A nanobody against a DUF2239 family protein

The surface we are looking at is mostly helical, with charged side chains set among hydrophobic ones. It belongs to our target, a DUF2239 family protein from Pseudomonadota, and the binder covering it is a nanobody of 125 residues. Nobody has measured binding here; every structure and outcome is a computed prediction.

Here is the target: VRFLGQQPLHEVRQRQRRSQSGRARQAQERAYHFMNAMAGDLPGFEEATRALFAGDREGFAERIAGWPTDVREHAAWLASDGES

And here is the starting nanobody: QVQLVETGGGLVQAGGSLRLSCAASGRIFSVLPLAWFRQAPGTEREFVALIDTRGITEYADSVKGRFVISRDNDKNMAYLQMNSLKSEDTAIYYCGAILPMPTGPPTSAENIDYWGQGTQVTVSS

Computed backbone of the complex, before any changes:
Amino acid sequence: VRFLGQQPLHEVRQRQRRSQSGRARQAQERAYHFMNAMAGDLPGFEEATRALFAGDREGFAERIAGWPTDVREHAAWLASDGES
Amino acid sequence: QVQLVETGGGLVQAGGSLRLSCAASGRIFSVLPLAWFRQAPGTEREFVALIDTRGITEYADSVKGRFVISRDNDKNMAYLQMNSLKSEDTAIYYCGAILPMPTGPPTSAENIDYWGQGTQVTVSS
Repeated sequence: VRFLGQQPLHEVRQRQRRSQSGRARQAQERAYHFMNAMAGDLPGFEEATRALFAGDREGFAERIAGWPTDVREHAAWLASDGES
Repeated sequence: QVQLVETGGGLVQAGGSLRLSCAASGRIFSVLPLAWFRQAPGTEREFVALIDTRGITEYADSVKGRFVISRDNDKNMAYLQMNSLKSEDTAIYYCGAILPMPTGPPTSAENIDYWGQGTQVTVSS
């Protein structure tokens, strides 16, 4: 077992995954709330929502690509935790 | 699905300028952040520039002030304007694209989802 500082490597990996999952979930939820308000009646909304929460990155991009420009760009931006 | 093709590389004298183009195929281009990386012989691919879907840019310290990244979503194009070129800018330059919901920073090559084939830039002194 390789160590990183004072902790076993697998414990460090588990903490990193949990922290990243928490940020990812918050980003997904923010994107969903925006999409529900601004894209709820657009084609592909349900499919985009499923892709978003499944972490299906290419599927999400494909489903929102036909939405109005500002909506699709902001949804993608929020889903990416406000970072590009 | 995205395919990327770089053009515009070549031989240029130090102090000169060159503009690289990245032509993309696919309907999702406008929702993907875009990046340029470069690789000199014996080195790893290193980050050069990034432009997100809203037009916000980031640059490696070594090129800041000399290079300008831009995009034209209507034409499915990205560009890298390279000014005040130095011999240490000699490298193969790669265009990259990143899917939404990235798992790490796009300034690291391992987090780029699509790559072009590269175009050679050679800066002679």

Numbering runs sequentially along each chain, with no antibody scheme. In the binder's first loop, CDR1, I28 and V31 lie against target A61 and its neighbours. CDR2 reaches target W77, and CDR3 gathers around target R57 and F60. Each round makes an edit to the best design so far, the incumbent.

Consider P100→Q, in CDR3, which is predicted to worsen binding greatly. The proline rests on target F60 and A61 while its backbone hydrogen-bonds to R57. With glutamine, the binder cannot be placed reliably. I infer that this hydrophobic spot prefers a compact, rigid ring to a flexible polar chain.

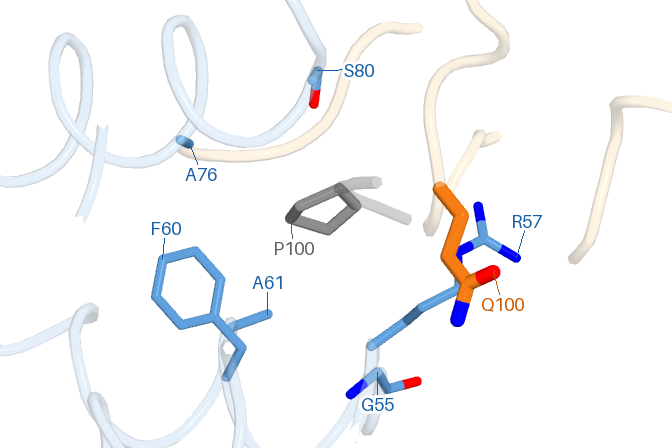
P100→Q is overlaid on the earlier pose near target R57, F60 and A61, with the old side chain gray, the new one orange and target residues blue. Here and below, any dashes link polar atoms that lie close in one sampled model; only those that persist from model to model count as bonds in the text.

Note next D113→E, also in CDR3: it sharply weakens predicted affinity. The aspartate forms a salt bridge with target R57. Glutamate keeps the charge, yet no convincing complex emerges, so an extra methylene may be enough to spoil the geometry.

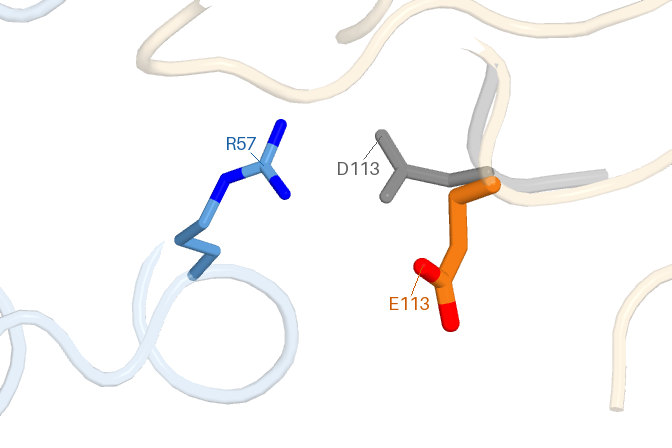
D113→E is laid onto the earlier pose beside target R57.

My expectation, from the prediction, is that R54→I in CDR2 strengthens binding. Arginine lies against target W77, whereas isoleucine touches both W77 and E73. Its neighbours engage too: binder D52 and I56 settle against W77, and T53 hydrogen-bonds to the backbone of E73. Elsewhere, binder Q1 and Y114 lose hydrogen bonds to target E62 and E58, respectively. A compact hydrophobic side chain plausibly lets the whole loop sit closer to the tryptophan. This design becomes the incumbent.

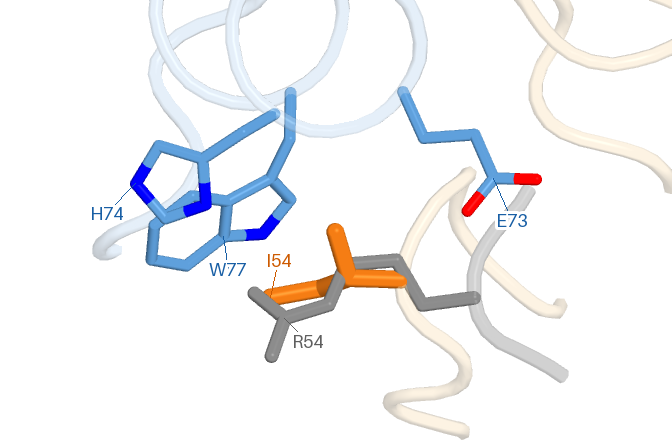
R54→I is shown with target E73, H74 and W77.

With Y114→M, at the end of CDR3, the modelled association seems to deteriorate badly. The tyrosine now only grazes target E58, yet the methionine variant has no dependable placement. So slight a contact does not explain the loss.

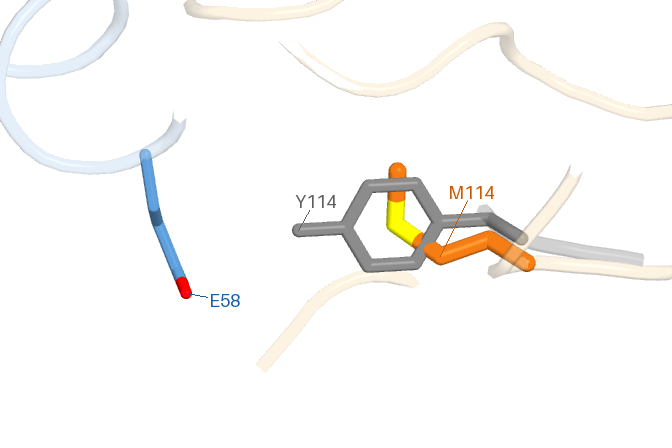
Y114→M is superimposed on the earlier pose near target E58.

Introduced into the binder, Y114→H gives a predicted affinity that is severely compromised. Histidine offers a ring and hydrogen-bonding groups where tyrosine brushes target E58, but the complex becomes uncertain. Apparently a polar ring alone is not enough.

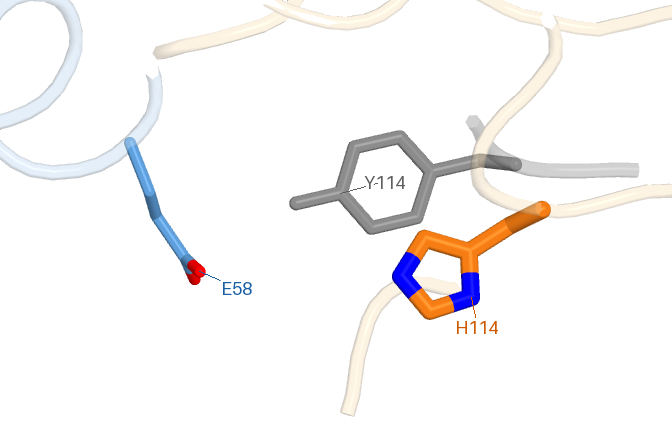
Y114→H is overlaid on the earlier pose beside target E58.

If we make R27→A in CDR1, binding is expected to suffer greatly. Arginine forms a salt bridge with target E62 and leans on A65. Alanine loses the bridge and hardly reaches A65, which suggests that the position needs length and a group able to bond to E62.

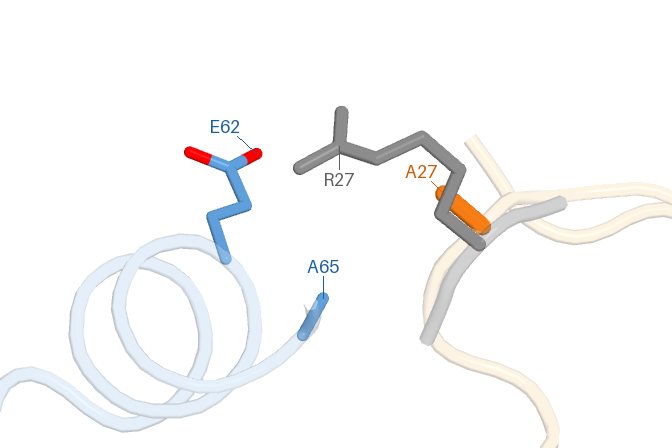
R27→A is shown with target E62 and A65.

Now consider D113→Q, which makes computed binding much worse. A neutral amide cannot reproduce the salt bridge to target R57, and the binder's position is left unresolved. Taken with the glutamate round, this points to a need for aspartate's short reach, probably along with its charge.

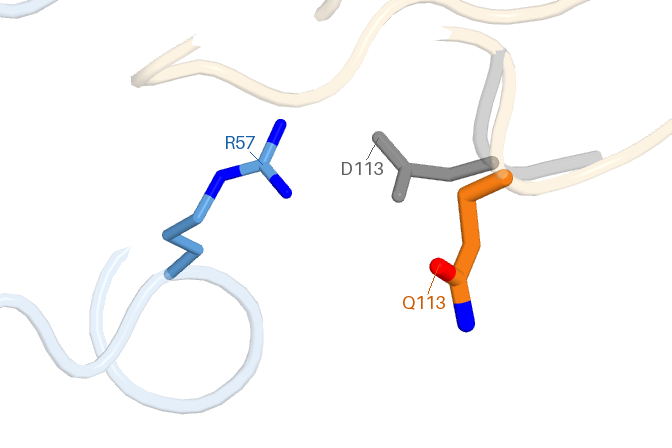
D113→Q is laid onto the earlier pose next to target R57.

Note the edit P102→N, in CDR3: it greatly weakens predicted affinity. Proline sits against target S80, while asparagine yields no trustworthy arrangement to inspect. A small polar side chain may offer too little packing surface here.

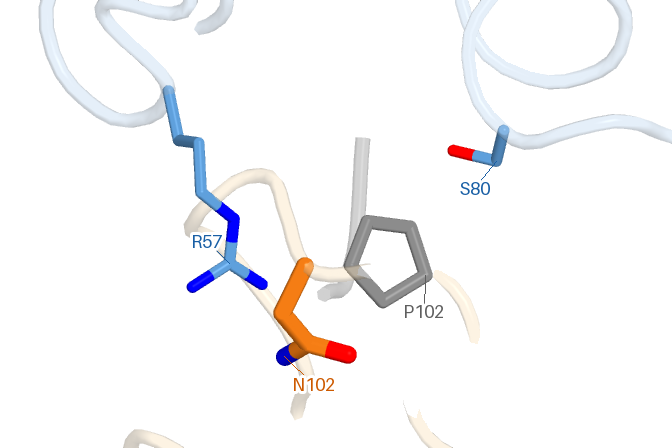
P102→N is superimposed on the earlier pose near target R57 and S80.

My reading of the prediction is that I54→F weakens binding by a wide margin. Phenylalanine keeps isoleucine's contact with target W77 but gives up E73. Binder D52 loses its hold on W77 and T53 its bond to the E73 backbone, although binder P33 and D52 pick up target S84 and Y114 bonds to E58 again. Hydrophobicity alone seems insufficient, and the bulky ring may keep CDR2 from seating. We keep isoleucine.

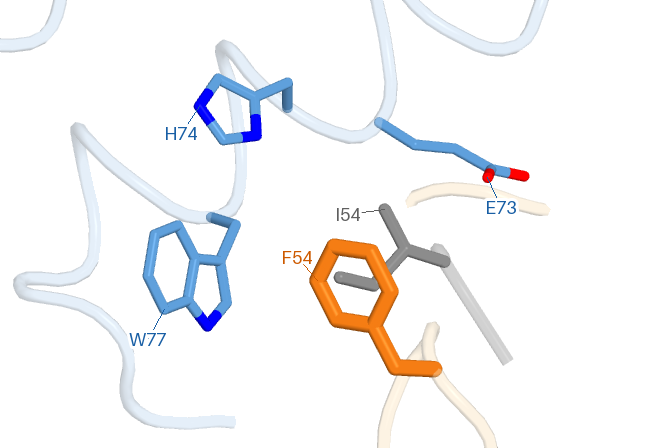
I54→F is shown with target E73, H74 and W77.

With L99→K, in CDR3, the predicted association deteriorates steeply. Leucine lies along target R57 and E58, with a backbone hydrogen bond to R57. The lysine variant finds no clear docking position, perhaps because it brings a positive charge next to that arginine.

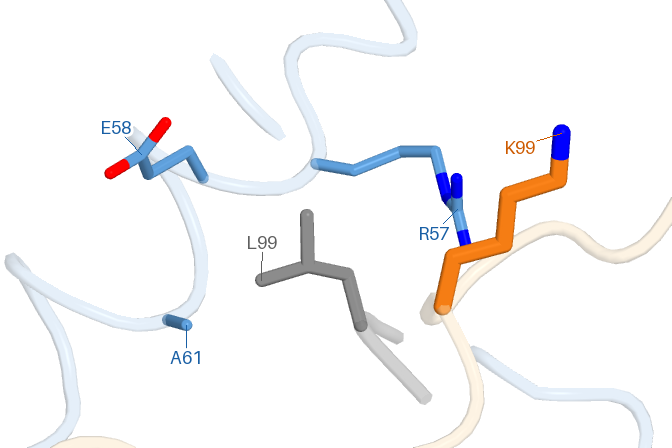
L99→K is overlaid on the earlier pose near target R57, E58 and A61.

Once in the binder, R27→I leaves computed affinity heavily compromised. Isoleucine has more bulk than alanine to offer target A65, but it cannot replace the salt bridge to E62, and no reliable complex appears. Both rounds suggest that arginine's long, charged side chain matters.

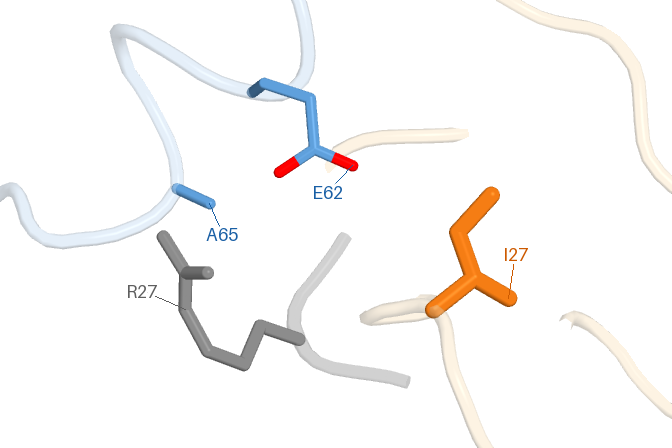
R27→I is laid onto the earlier pose beside target E62 and A65.

If P100→R is made, predicted binding is far poorer. The snug fit of proline on target F60 and A61 gives way to an uncertain placement. Like glutamine, arginine is flexible and polar, and it may also be repelled by target R57.

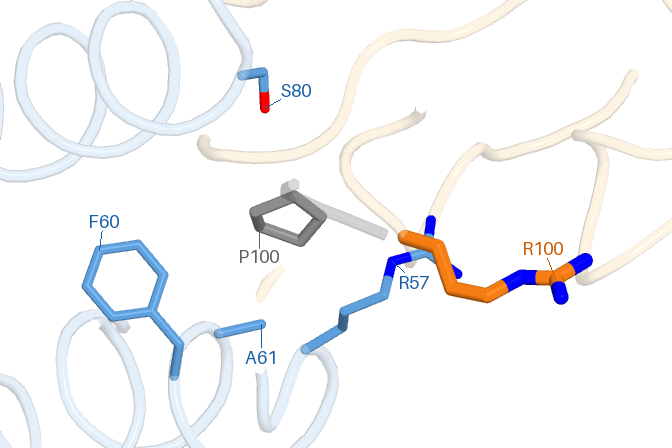
P100→R is superimposed on the earlier pose near target R57, F60, A61 and S80.

Consider M101→Q, next along CDR3, which is expected to worsen binding drastically. Methionine nestles among target L52, G55, R57, F60 and A79, with backbone hydrogen bonds to R57 and S80. Glutamine is similar in size but gives no credible bound structure. Burying an amide in this largely hydrophobic pocket is probably costly.

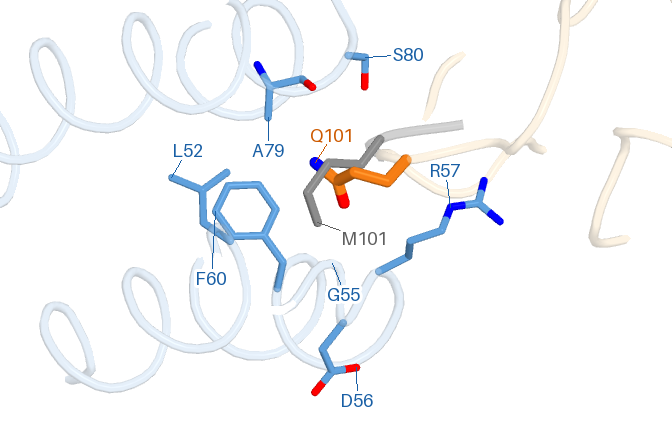
M101→Q is overlaid on the earlier pose among target L52, G55, R57, F60 and A79.

Note now Y114→G: it weakens modelled affinity severely. Glycine removes the side chain that skims target E58, and the binder no longer docks convincingly. The tyrosine might help support CDR3 itself, though the contacts cannot tell us that.

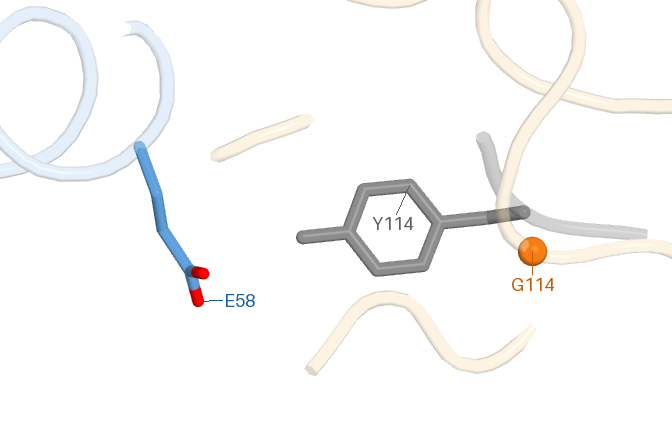
Y114→G is laid onto the earlier pose near target E58.

My expectation, again from the prediction, is that P102→Y strengthens binding. Where proline touches only target S80, tyrosine spreads across R23, A24, S80 and D81. It hydrogen-bonds to R23, and its backbone pairs with that of A79. Binder T53 and P100 also gain contact with target A76, and T103 with R57, while binder M101 lets go of A79. The large ring with its polar tip seems to reach a surface that proline and asparagine are too small to use. This becomes the incumbent, with I54 carried along.

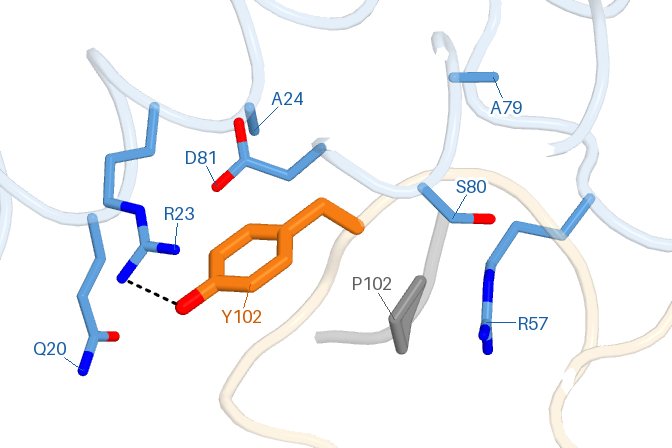
P102→Y is shown with target R23, A24, A79, S80 and D81.

With Y114→E, the computed association deteriorates sharply. In this incumbent the tyrosine once more hydrogen-bonds to target E58, and with glutamate the complex is poorly defined. Repulsion between the acids could contribute, but neutral replacements also fare badly, so losing tyrosine is the likelier common cause.

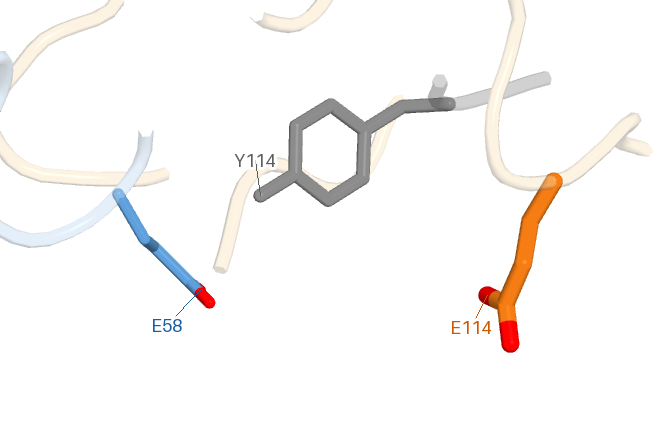
Y114→E is superimposed on the earlier pose beside target E58.

Introduced into the binder, Y102→K gives a predicted affinity that is greatly compromised. The tyrosine's contacts around target R23 and S80 disappear, and lysine lies instead against target R57, positive beside positive. Binder M101 regains target A79 but loses its backbone bond to R57, and binder T53 and P100 come away from A76. Lost packing and charge repulsion probably both play a part, and tyrosine stays.

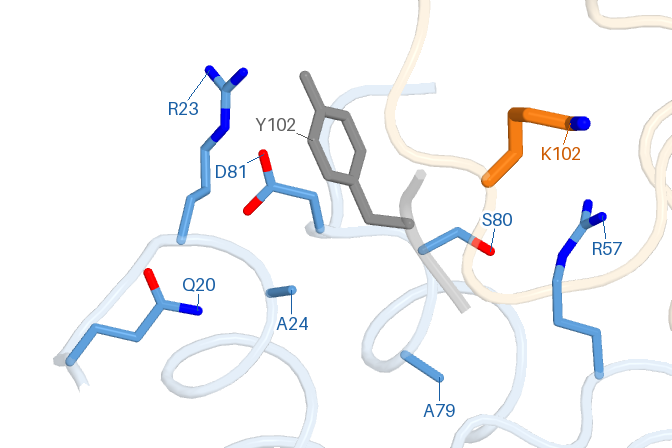
Y102→K is shown with target R23, A24, R57, S80 and D81.

The best design overall therefore carries R54→I + P102→Y, and it is predicted to bind far better than the starting nanobody, with a confidently modelled interface.

Here is its sequence: QVQLVETGGGLVQAGGSLRLSCAASGRIFSVLPLAWFRQAPGTEREFVALIDTIGITEYADSVKGRFVISRDNDKNMAYLQMNSLKSEDTAIYYCGAILPMYTGPPTSAENIDYWGQGTQVTVSS

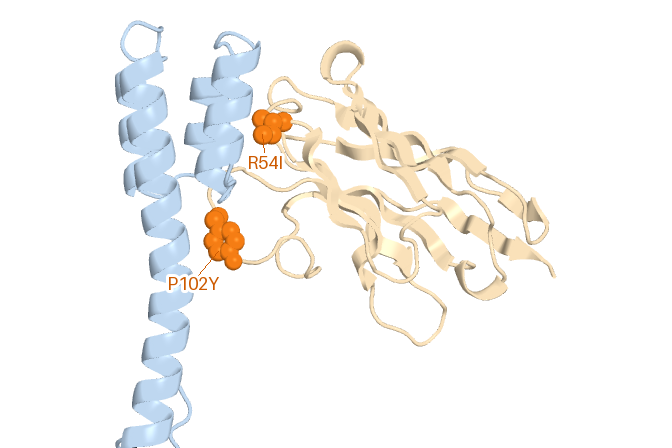
The whole final complex shows the target in pale blue and the binder in pale orange, with the side chains from R54→I + P102→Y as orange spheres.

So what does this target want from a binder? The predictions favor a CDR3 whose L99, P100 and M101 lay nonpolar side chains around target R57 and F60 while their backbones bond to R57. They favor tyrosine at binder position 102 to reach target R23, a short acid at 113 to pair with R57, and tyrosine at 114 beside E58. In CDR2 they favor a compact, branched hydrophobic residue at 54, against target E73 and W77. In CDR1 they favor arginine at 27, which in the final complex hydrogen-bonds to the backbone of target E62. Binder I28, S30 and V31 also contribute contacts, though no round tests them.

The predictions argue against positive charges near target R57, polar replacements at binder positions 99 to 101, and a bulky ring at 54. They also urge caution with conservative swaps, since even glutamate for aspartate at 113 carries a large computed cost.